# Redesigning a minibinder against a rice GRF-type domain-containing protein

The starting design was a 63-residue minibinder that laid two helices and their connecting loop against a GRF-type domain-containing protein from Oryza.

Target sequence: MARRRSVEDPNWRSDPYVYLLPPWCQRPLCLCGDRCQLMASRNPDIRGRRFFRCPNYDRETRTMACTYIEWVDTENPVLDLTTCLQEGRWYFASESTEQYLQRKAVYERQYREQQSDWRVLTTALPPWEARPRCRCGDRCQVLRSINPTTLGRRFFVCPNILDDDFMEPPRRCQYREWIDTRRVLTPPSRVVQLELPEQYRVTKARFERGEGSSRRG

Starting binder sequence: SGMNEEIKAELTKVQDGLVATIEALIDILYSGKVDEDVAEKLDEEIQSLVKQWYAIQKIKEAL

Structure prediction before any mutation:
Amino acid sequence: MARRRSVEDPNWRSDPYVYLLPPWCQRPLCLCGDRCQLMASRNPDIRGRRFFRCPNYDRETRTMACTYIEWVDTENPVLDLTTCLQEGRWYFASESTEQYLQRKAVYERQYREQQSDWRVLTTALPPWEARPRCRCGDRCQVLRSINPTTLGRRFFVCPNILDDDFMEPPRRCQYREWIDTRRVLTPPSRVVQLELPEQYRVTKARFERGEGSSRRG
Amino acid sequence: SGMNEEIKAELTKVQDGLVATIEALIDILYSGKVDEDVAEKLDEEIQSLVKQWYAIQKIKEAL
């Protein structure tokens, strides 16, 4: 089929006469918690207006799983079919079920691949043996940044806390090294630390006492 | 050649007929009277006609 594919474009909202799709992560979530499908209204009174709807169609009941709707357009588009054809643009404004599922699958696979690799998974602790040593010679503790500009990014820090009565306690040396160098894609609403000082101490004691039992190729 | 321009004009008339048919099918699709299964079949038919329009355009460009 030589039909022009719809295109994900961050400027999708500003051009209502071109069939463009939002980047996946910009789509609203329906009440089911799933990214919405982008549709064009088939109601003749509001013909062609784009809206987001729940993607979960139950063929047995012929109903959507939830009633989420979010309108994008407030006016009906003017469709000049000859011009659209000459420009190589085609206005089937509704995202088909097949297109939606293909995009969902690509995104979920990419996300799953990130989750399986501690270097890119912002909720993972690096393995003990992969941690660098601070200037004190100890394997680093892992923290998440609470600074607004780097919120949720993991970094290695000296594990030797001098006084833990502070929110950001002083450390014996100034060793710091970012794990995440890019913006966290899905930051938590409140940053939860991955490794508290007590957890670090327990882990260190385990690996330093039982070194041979923890070796994994 | 003037023969090629006459052929292009006739092919344009065929394309205009395709556009009219496509517009009629789009009007049915957006009538509010079509269920989702029928809408998908109409969409497939419209896509087939659009493909024919481009095939004719390609012939015109070769003249």
């Amino acid at each position: 089929m030589a039909r022009r594919r719809s295109v994900e474009d961050p400027n999708w909202r500003s051009d209502p006469y071109v069939y463009l799709l939002p980047p996946w992560c910009q789509r609203p979530l329906c009440l089911c918690g799933d990214r919405c499908q982008l549709m064009a209204s088939r109601n003749p009174d509001i013909r062609g207006r784009r809206f987001f709807r729940c993607p979960n169609y139950d063929r047995e009941t012929r109903t959507m799983a939830c009633t989420y709707i979010e309108w994008v357009d407030t006016e009906n588009p003017v469709l000049d079919l000859t011009t659209c054809l000459q420009e190589g643009r085609w206005y089937f404004a509704s995202e088909s079920t097949e297109q939606y599922l293909q995009r969902k699958a690509v995104y979920e696979r990419q996300y799953r691949e990130q989750q399986s690799d501690w270097r890119v998974l912002t909720t993972a602790l690096p393995p003990w043996e992969a941690r660098p040593r601070c200037r004190c010679g100890d394997r680093c503790q892992v923290l998440r940044s609470i600074n607004p500009t780097t919120l949720g990014r993991r970094f290695f820090v000296c594990p030797n806390i001098l006084d833990d009565d502070f929110m950001e306690p002083p450390r014996r040396c100034q060793y710091r090294e970012w794990i995440d160098t890019r913006r966290v894609l899905t930051p938590p609403s409140r940053v939860v630390q991955l490794e508290l000082p007590e957890q670090y101490r327990v882990t260190k004691a385990r690996f330093e006492r039982g070194e041979g039992s923890s070796r994994r190729g | 050649s003037g023969m090629n321009e006459e052929i292009k004009a006739e092919l344009t008339k065929v394309q205009d007929g395709l556009v009219a048919t496509i517009e009629a099918l789009i009007d049915i699709l957006y009538s509010g009277k079509v269920d989702e299964d029928v809408a998908e079949k109409l969409d497939e038919e419209i896509q087939s006609l659009v493909k024919q329009w481009y095939a004719i355009q390609k012939i015109k460009e070769a003249l």

On the binder's first helix, I22, E23 and I26 met the target's L79 and L81, while L29 and Y30 rested against target R42. Binder D27, E36 and D37 formed salt bridges with target R47, R53 and R59, respectively. Farther along the second helix, V50, W53 and Y54 gathered around target L85. All structures, and the effect of each change, were inferred by computation rather than measured.

Each design was made from, and compared with, the best one so far, called the incumbent.

## 1. G32P and E40D

Judged against the incumbent, G32P with E40D conferred essentially no change in predicted binding. In the binder's loop, proline settled against target P44, which glycine had only grazed. Shortening the acid at position 40 removed a marginal contact with target R59, and binder L29 and A39 left target R42. Gains and losses may have cancelled, and the starting design stayed.

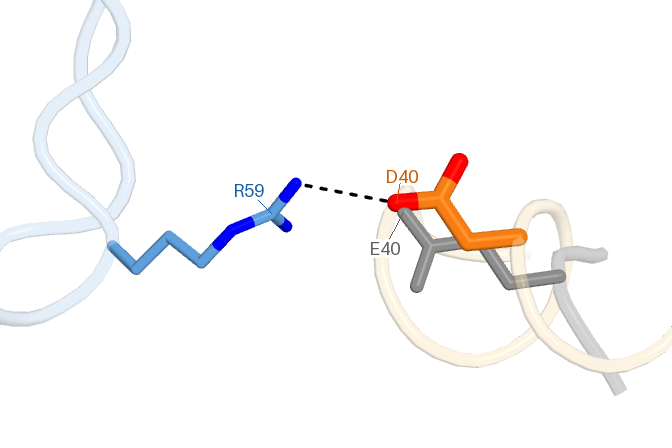
E40D is shown near target R59, with the old side chain gray, the new one orange and the target blue. These views use one predicted model apiece and draw its polar contacts as dashes; some don't hold up in repeat predictions, and the text doesn't count them.

## 2. D43E and V50M

The D43E, V50M variant gained a great deal of predicted affinity. On the second helix, D43 had only brushed target F92, whereas the longer glutamate formed a salt bridge with target R42, lay against A93 and hydrogen-bonded to the S94 backbone. Methionine kept valine's contact with target W90 and exchanged L85 for C84.

The binder shifted, and its Q47 gained hydrogen bonds to the backbone of target G88 and W90, although binder D27 lost its salt bridge. Extra reach probably helped, but neither change was tested alone. Both were carried forward.

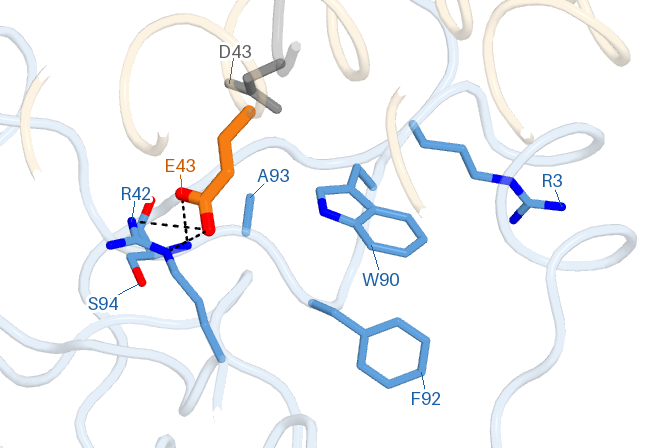
D43E is shown with target R42, W90, F92, A93 and S94.

## 3. I26L, Y30F and E43K

With I26L, Y30F and E43K swapped in, the design ended up a far weaker binder in the prediction. The pose moved, and binder positions 26 and 30 both left target W90, the leucine turning to F92. Lysine still hydrogen-bonded to target S94 but could not replace the salt bridge with R42. A positive charge plausibly suited this arginine-bearing surface poorly, and the incumbent stood.

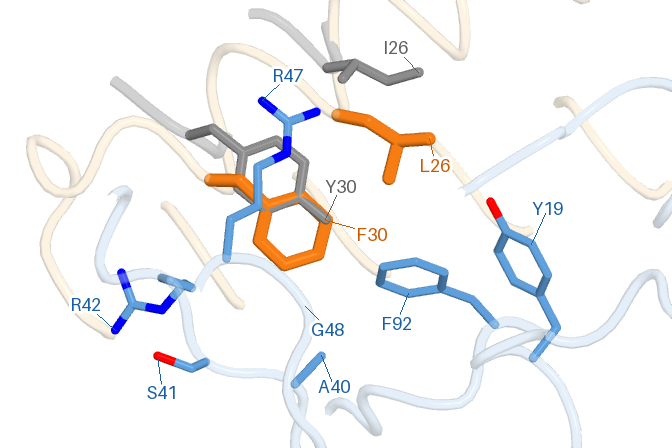
Y30F and I26L are shown with target S41, R42, R47 and F92.

## 4. I26V, D35W and E43F

What I26V, D35W and E43F did to predicted binding was reduce it sharply. The smaller valine lost target W90. Tryptophan in the loop lay against target R62, where aspartate had made a salt bridge. Phenylalanine touched target W90 and A93 but gave up the polar links to R42 and S94. Nonpolar contact apparently did not repay the lost charge pairs, and none of the changes was kept.

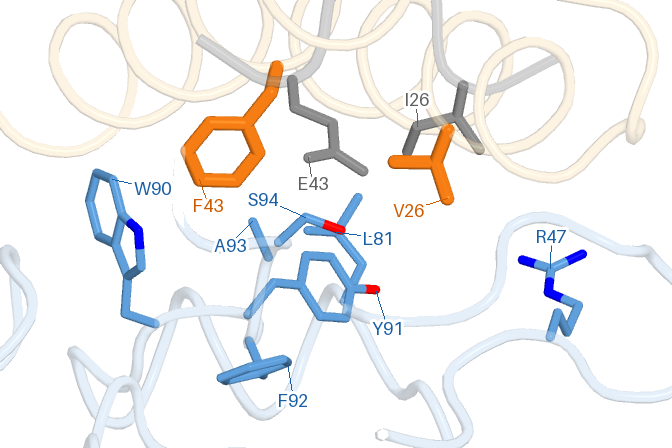
E43F and I26V are shown with target R47, W90, A93 and S94.

## 5. Y30W and Y54H

For Y30W with Y54H, the computed change in binding was an increase. Tryptophan kept tyrosine's contacts with target R47 and W90, released R42, and added L79 and F92, suggesting that its larger ring covered this hydrophobic patch better. Histidine preserved the contacts with target Q86, E87 and G88 and added a hydrogen bond to the Q86 backbone. Binder L29 also reached target W90. The pair entered the incumbent together.

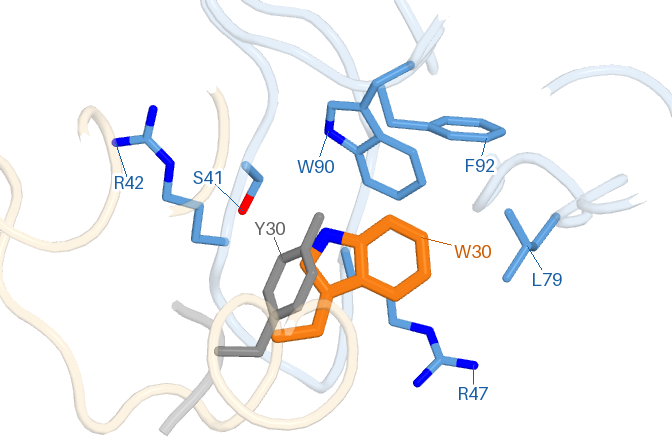
Y30W is shown with target R42, R47, L79, W90 and F92.

## 6. E43Q, Q47H and H54F

Against the incumbent, E43Q, Q47H and H54F conferred greatly diminished predicted binding. Glutamine at 43 kept the bond to target S94 but lost A93. Histidine at 47 made no lasting contact, forfeiting the bonds to the backbone of target G88 and W90. Phenylalanine at 54 could not hydrogen-bond to target Q86 and touched only G88. The loosened hold on the target's backbone was a likely cause, and the design was set aside.

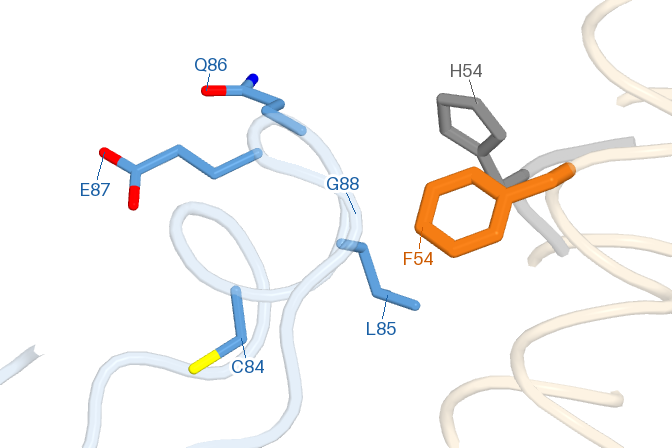
H54F is shown with target Q86, E87 and G88.

## 7. I26M and L29D

The I26M, L29D variant lost much of its predicted affinity. Both original side chains had touched target W90. In a shifted pose, methionine went to target R47 and F92, and aspartate to P44, while binder W30 lost target R47, L79 and W90. The changes seemed to break up the first helix's hydrophobic cluster, and neither was retained.

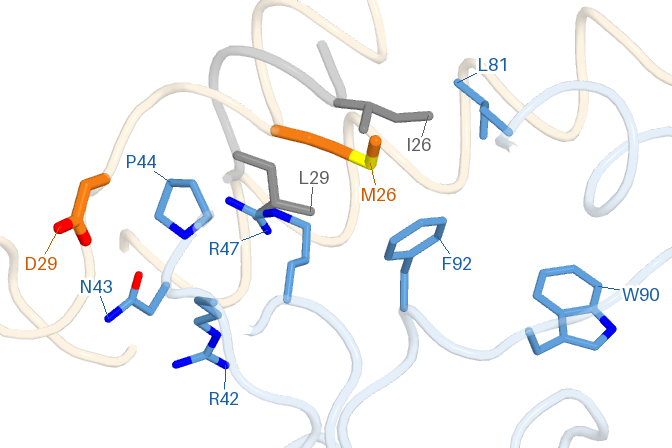
I26M and L29D are shown with target R42, P44, R47, W90 and F92.

## 8. D35E and E43V

Swapping in D35E and E43V left a binder predicted to be much weaker. The longer acid at 35 kept the salt bridge with target R62. Valine at 43 still touched target A93 but had no way to hydrogen-bond to S94. That loss, perhaps with valine's poor fit in a helix, seemed the likelier cause, despite new backbone bonds from the binder's loop to target R42. The incumbent remained.

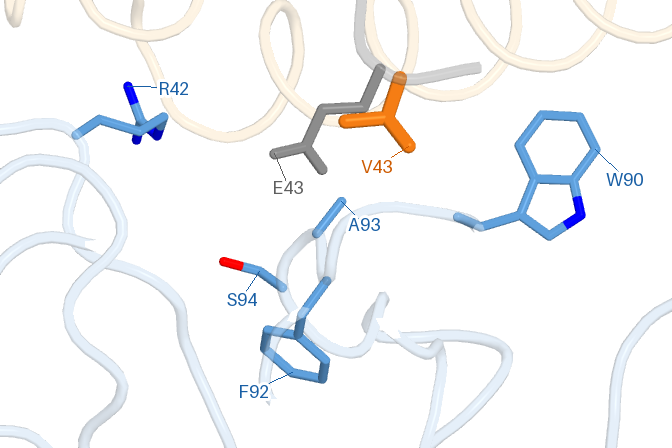
E43V is shown with target R42, W90, A93 and S94.

## 9. E36D, V38Q and Q47E

The effect of E36D, V38Q and Q47E on modelled binding was to improve it. The shorter acid at 36 paired with both target R42 and R53, where glutamate had paired with R53 alone. Position 38 made no stable contact before or after. Glutamate at 47 lost the bond to target G88 but kept the one to the W90 backbone, and its charge may have suited neighboring R89.

Binder V34 regained its backbone bond to target R42, and binder M50 and K51 reached target L85 and G88, respectively. All three changes were carried forward, their separate shares unknown.

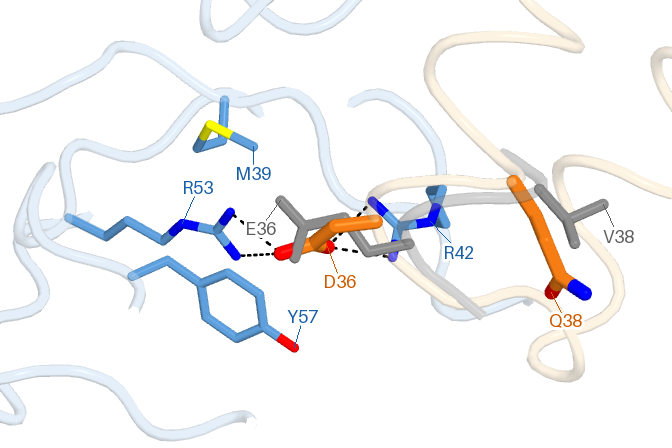
E36D and V38Q are shown with target R42, R53 and Y57.

## 10. D35Q and E47R

Compared with the incumbent, D35Q and E47R conferred much poorer predicted binding. Glutamine at 35 gained a hydrogen bond to target R62. Arginine at binder position 47, however, lost the contact with target R89 and the bond to the W90 backbone, and only skimmed that loop. Repulsion from target R89 was a reasonable explanation. Both changes were dropped.

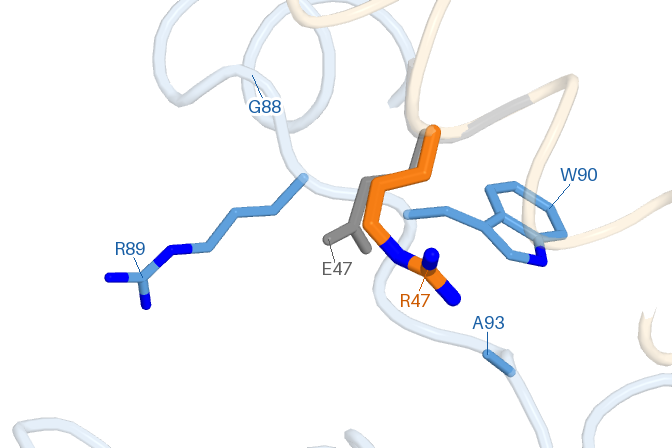
E47R is shown with target G88, R89, W90 and A93.

## 11. D37E, E40N and E43F

The variant carrying D37E, E40N and E43F suffered a large loss of predicted affinity. Position 37 kept its salt bridge with target R59. Asparagine at 40 lost glutamate's hydrogen bonds to target T97, and phenylalanine at 43 again lacked the bond to target S94. Binder L29 and W30 also slipped off target W90. The missing polar links probably mattered, and the incumbent held.

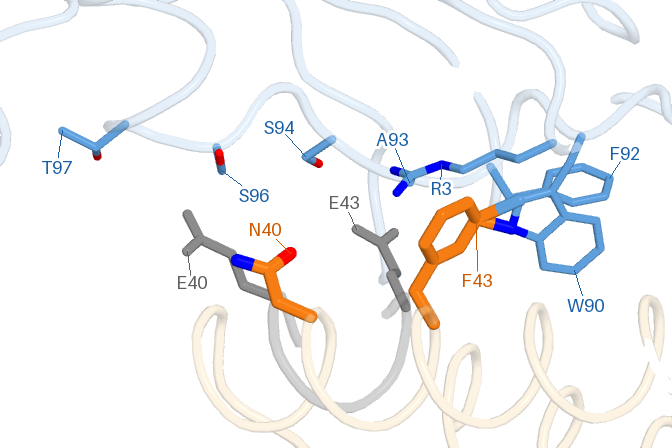
E43F and E40N are shown with target W90, A93, S94, S96 and T97.

## 12. D36E and M50D

With D36E and M50D in place, the binder came out far weaker in the prediction. No reliable pose emerged, so the new contacts could not be read. Binder M50 had nestled among target C84, L85, G88 and W90, a largely nonpolar site where burying a charge would be costly. Since earlier incumbents had tolerated glutamate at 36, M50D was the stronger suspect. Neither change was kept.

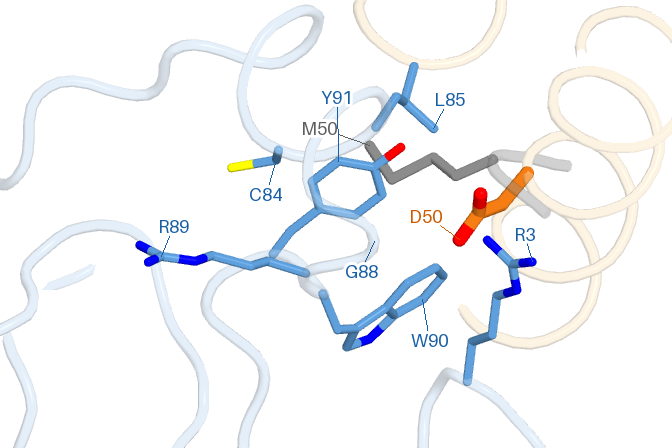
M50D is shown with target C84, L85, G88 and W90.

## 13. E40L and W53I

What E40L and W53I did to expected binding was cut it steeply. Leucine could not hydrogen-bond to target T97 and scarcely met S96, while isoleucine only grazed target L85, where tryptophan had rested. Binder E47 also lost its bond to target W90. The second helix appeared to loosen at both sites, and the design was discarded.

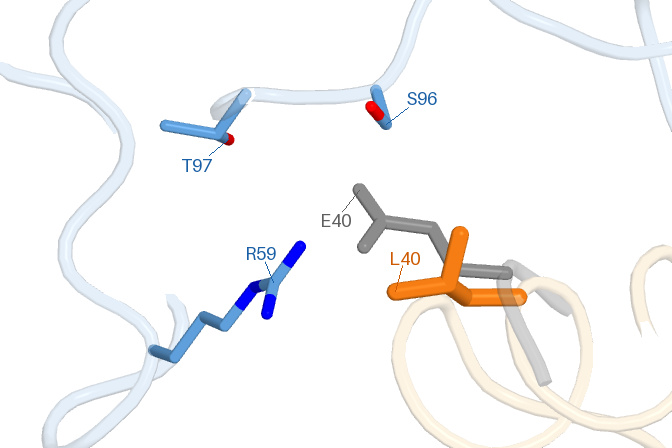
E40L is shown with target R59, S96 and T97.

## 14. A39E and K51S

For A39E with K51S, the predicted change in binding was a large decrease. Alanine had sat against target R42, and lysine against target G88. The new complex was too uncertain for its contacts to explain the result. Position 39 may have lacked room for glutamate despite the attractive charge nearby, but the changes were not separated. The incumbent stayed.

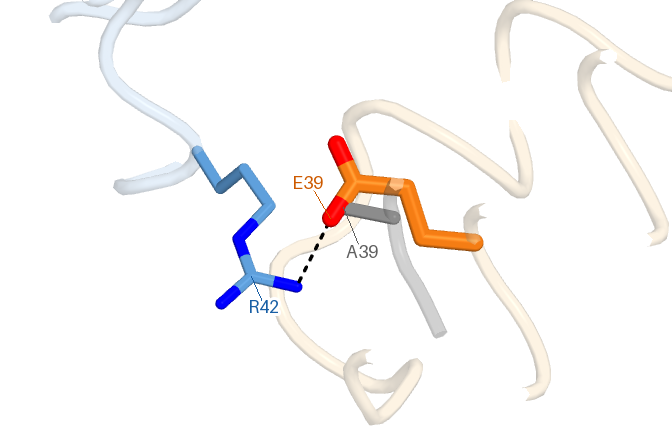
A39E is shown with target R42.

## 15. L29F and K51L

Judged against the incumbent, L29F and K51L conferred diminished predicted binding. Phenylalanine kept the contacts with target R42 and W90, and leucine kept target G88, so the local contacts did not explain the decline. Elsewhere, binder E40 lost its hydrogen bonds to target T97, which may have contributed. The changes were not adopted.

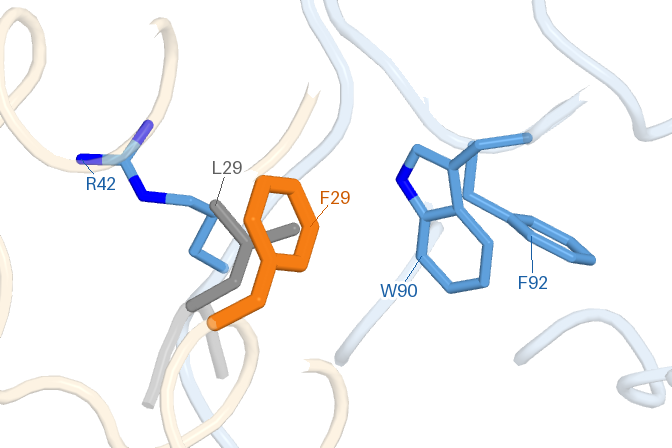
L29F is shown with target R42, W90 and F92.

## What the target wants from a binder

Design 9 was the best overall, carrying Y30W, E36D, V38Q, D43E, Q47E, V50M and Y54H. It was predicted to bind far better than the start, with a confidently modelled interface.

Final binder sequence: SGMNEEIKAELTKVQDGLVATIEALIDILWSGKVDDDQAEKLEEEIESLMKQWHAIQKIKEAL

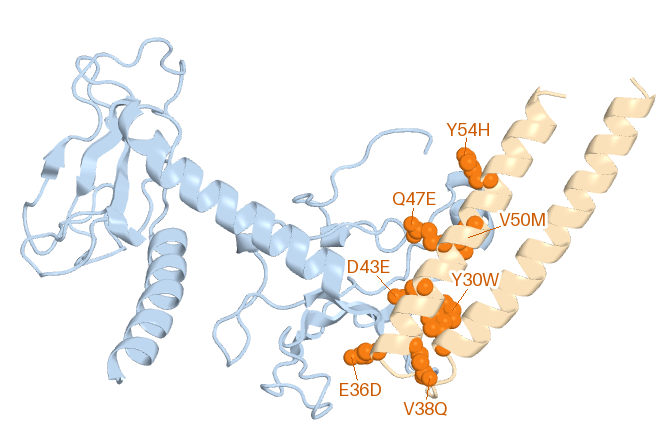
The final complex is shown with the target pale blue, the binder pale orange and the side chains that differ from the start as orange spheres.

The predictions favored a hydrophobic center around target W90, built from binder I26, L29, W30, I46 and M50, with binder W53 against target L85. Beside it they favored acids, with binder D36 and D37 facing target R42, R53 and R59. They also favored side chains able to hydrogen-bond to the target's backbone: binder E40, E43, E47 and H54 reached target T97, S94, W90 and Q86, respectively.

Because changes came in groups, the lessons for single positions remained inferences. Within that limit, the predictions argued against positive charge at binder positions 43 and 47, aspartate at 29 or 50, a larger charged residue in place of A39, smaller side chains at 26 or 53, and nonpolar replacements for the hydrogen-bonding residues at 40, 43 and 54.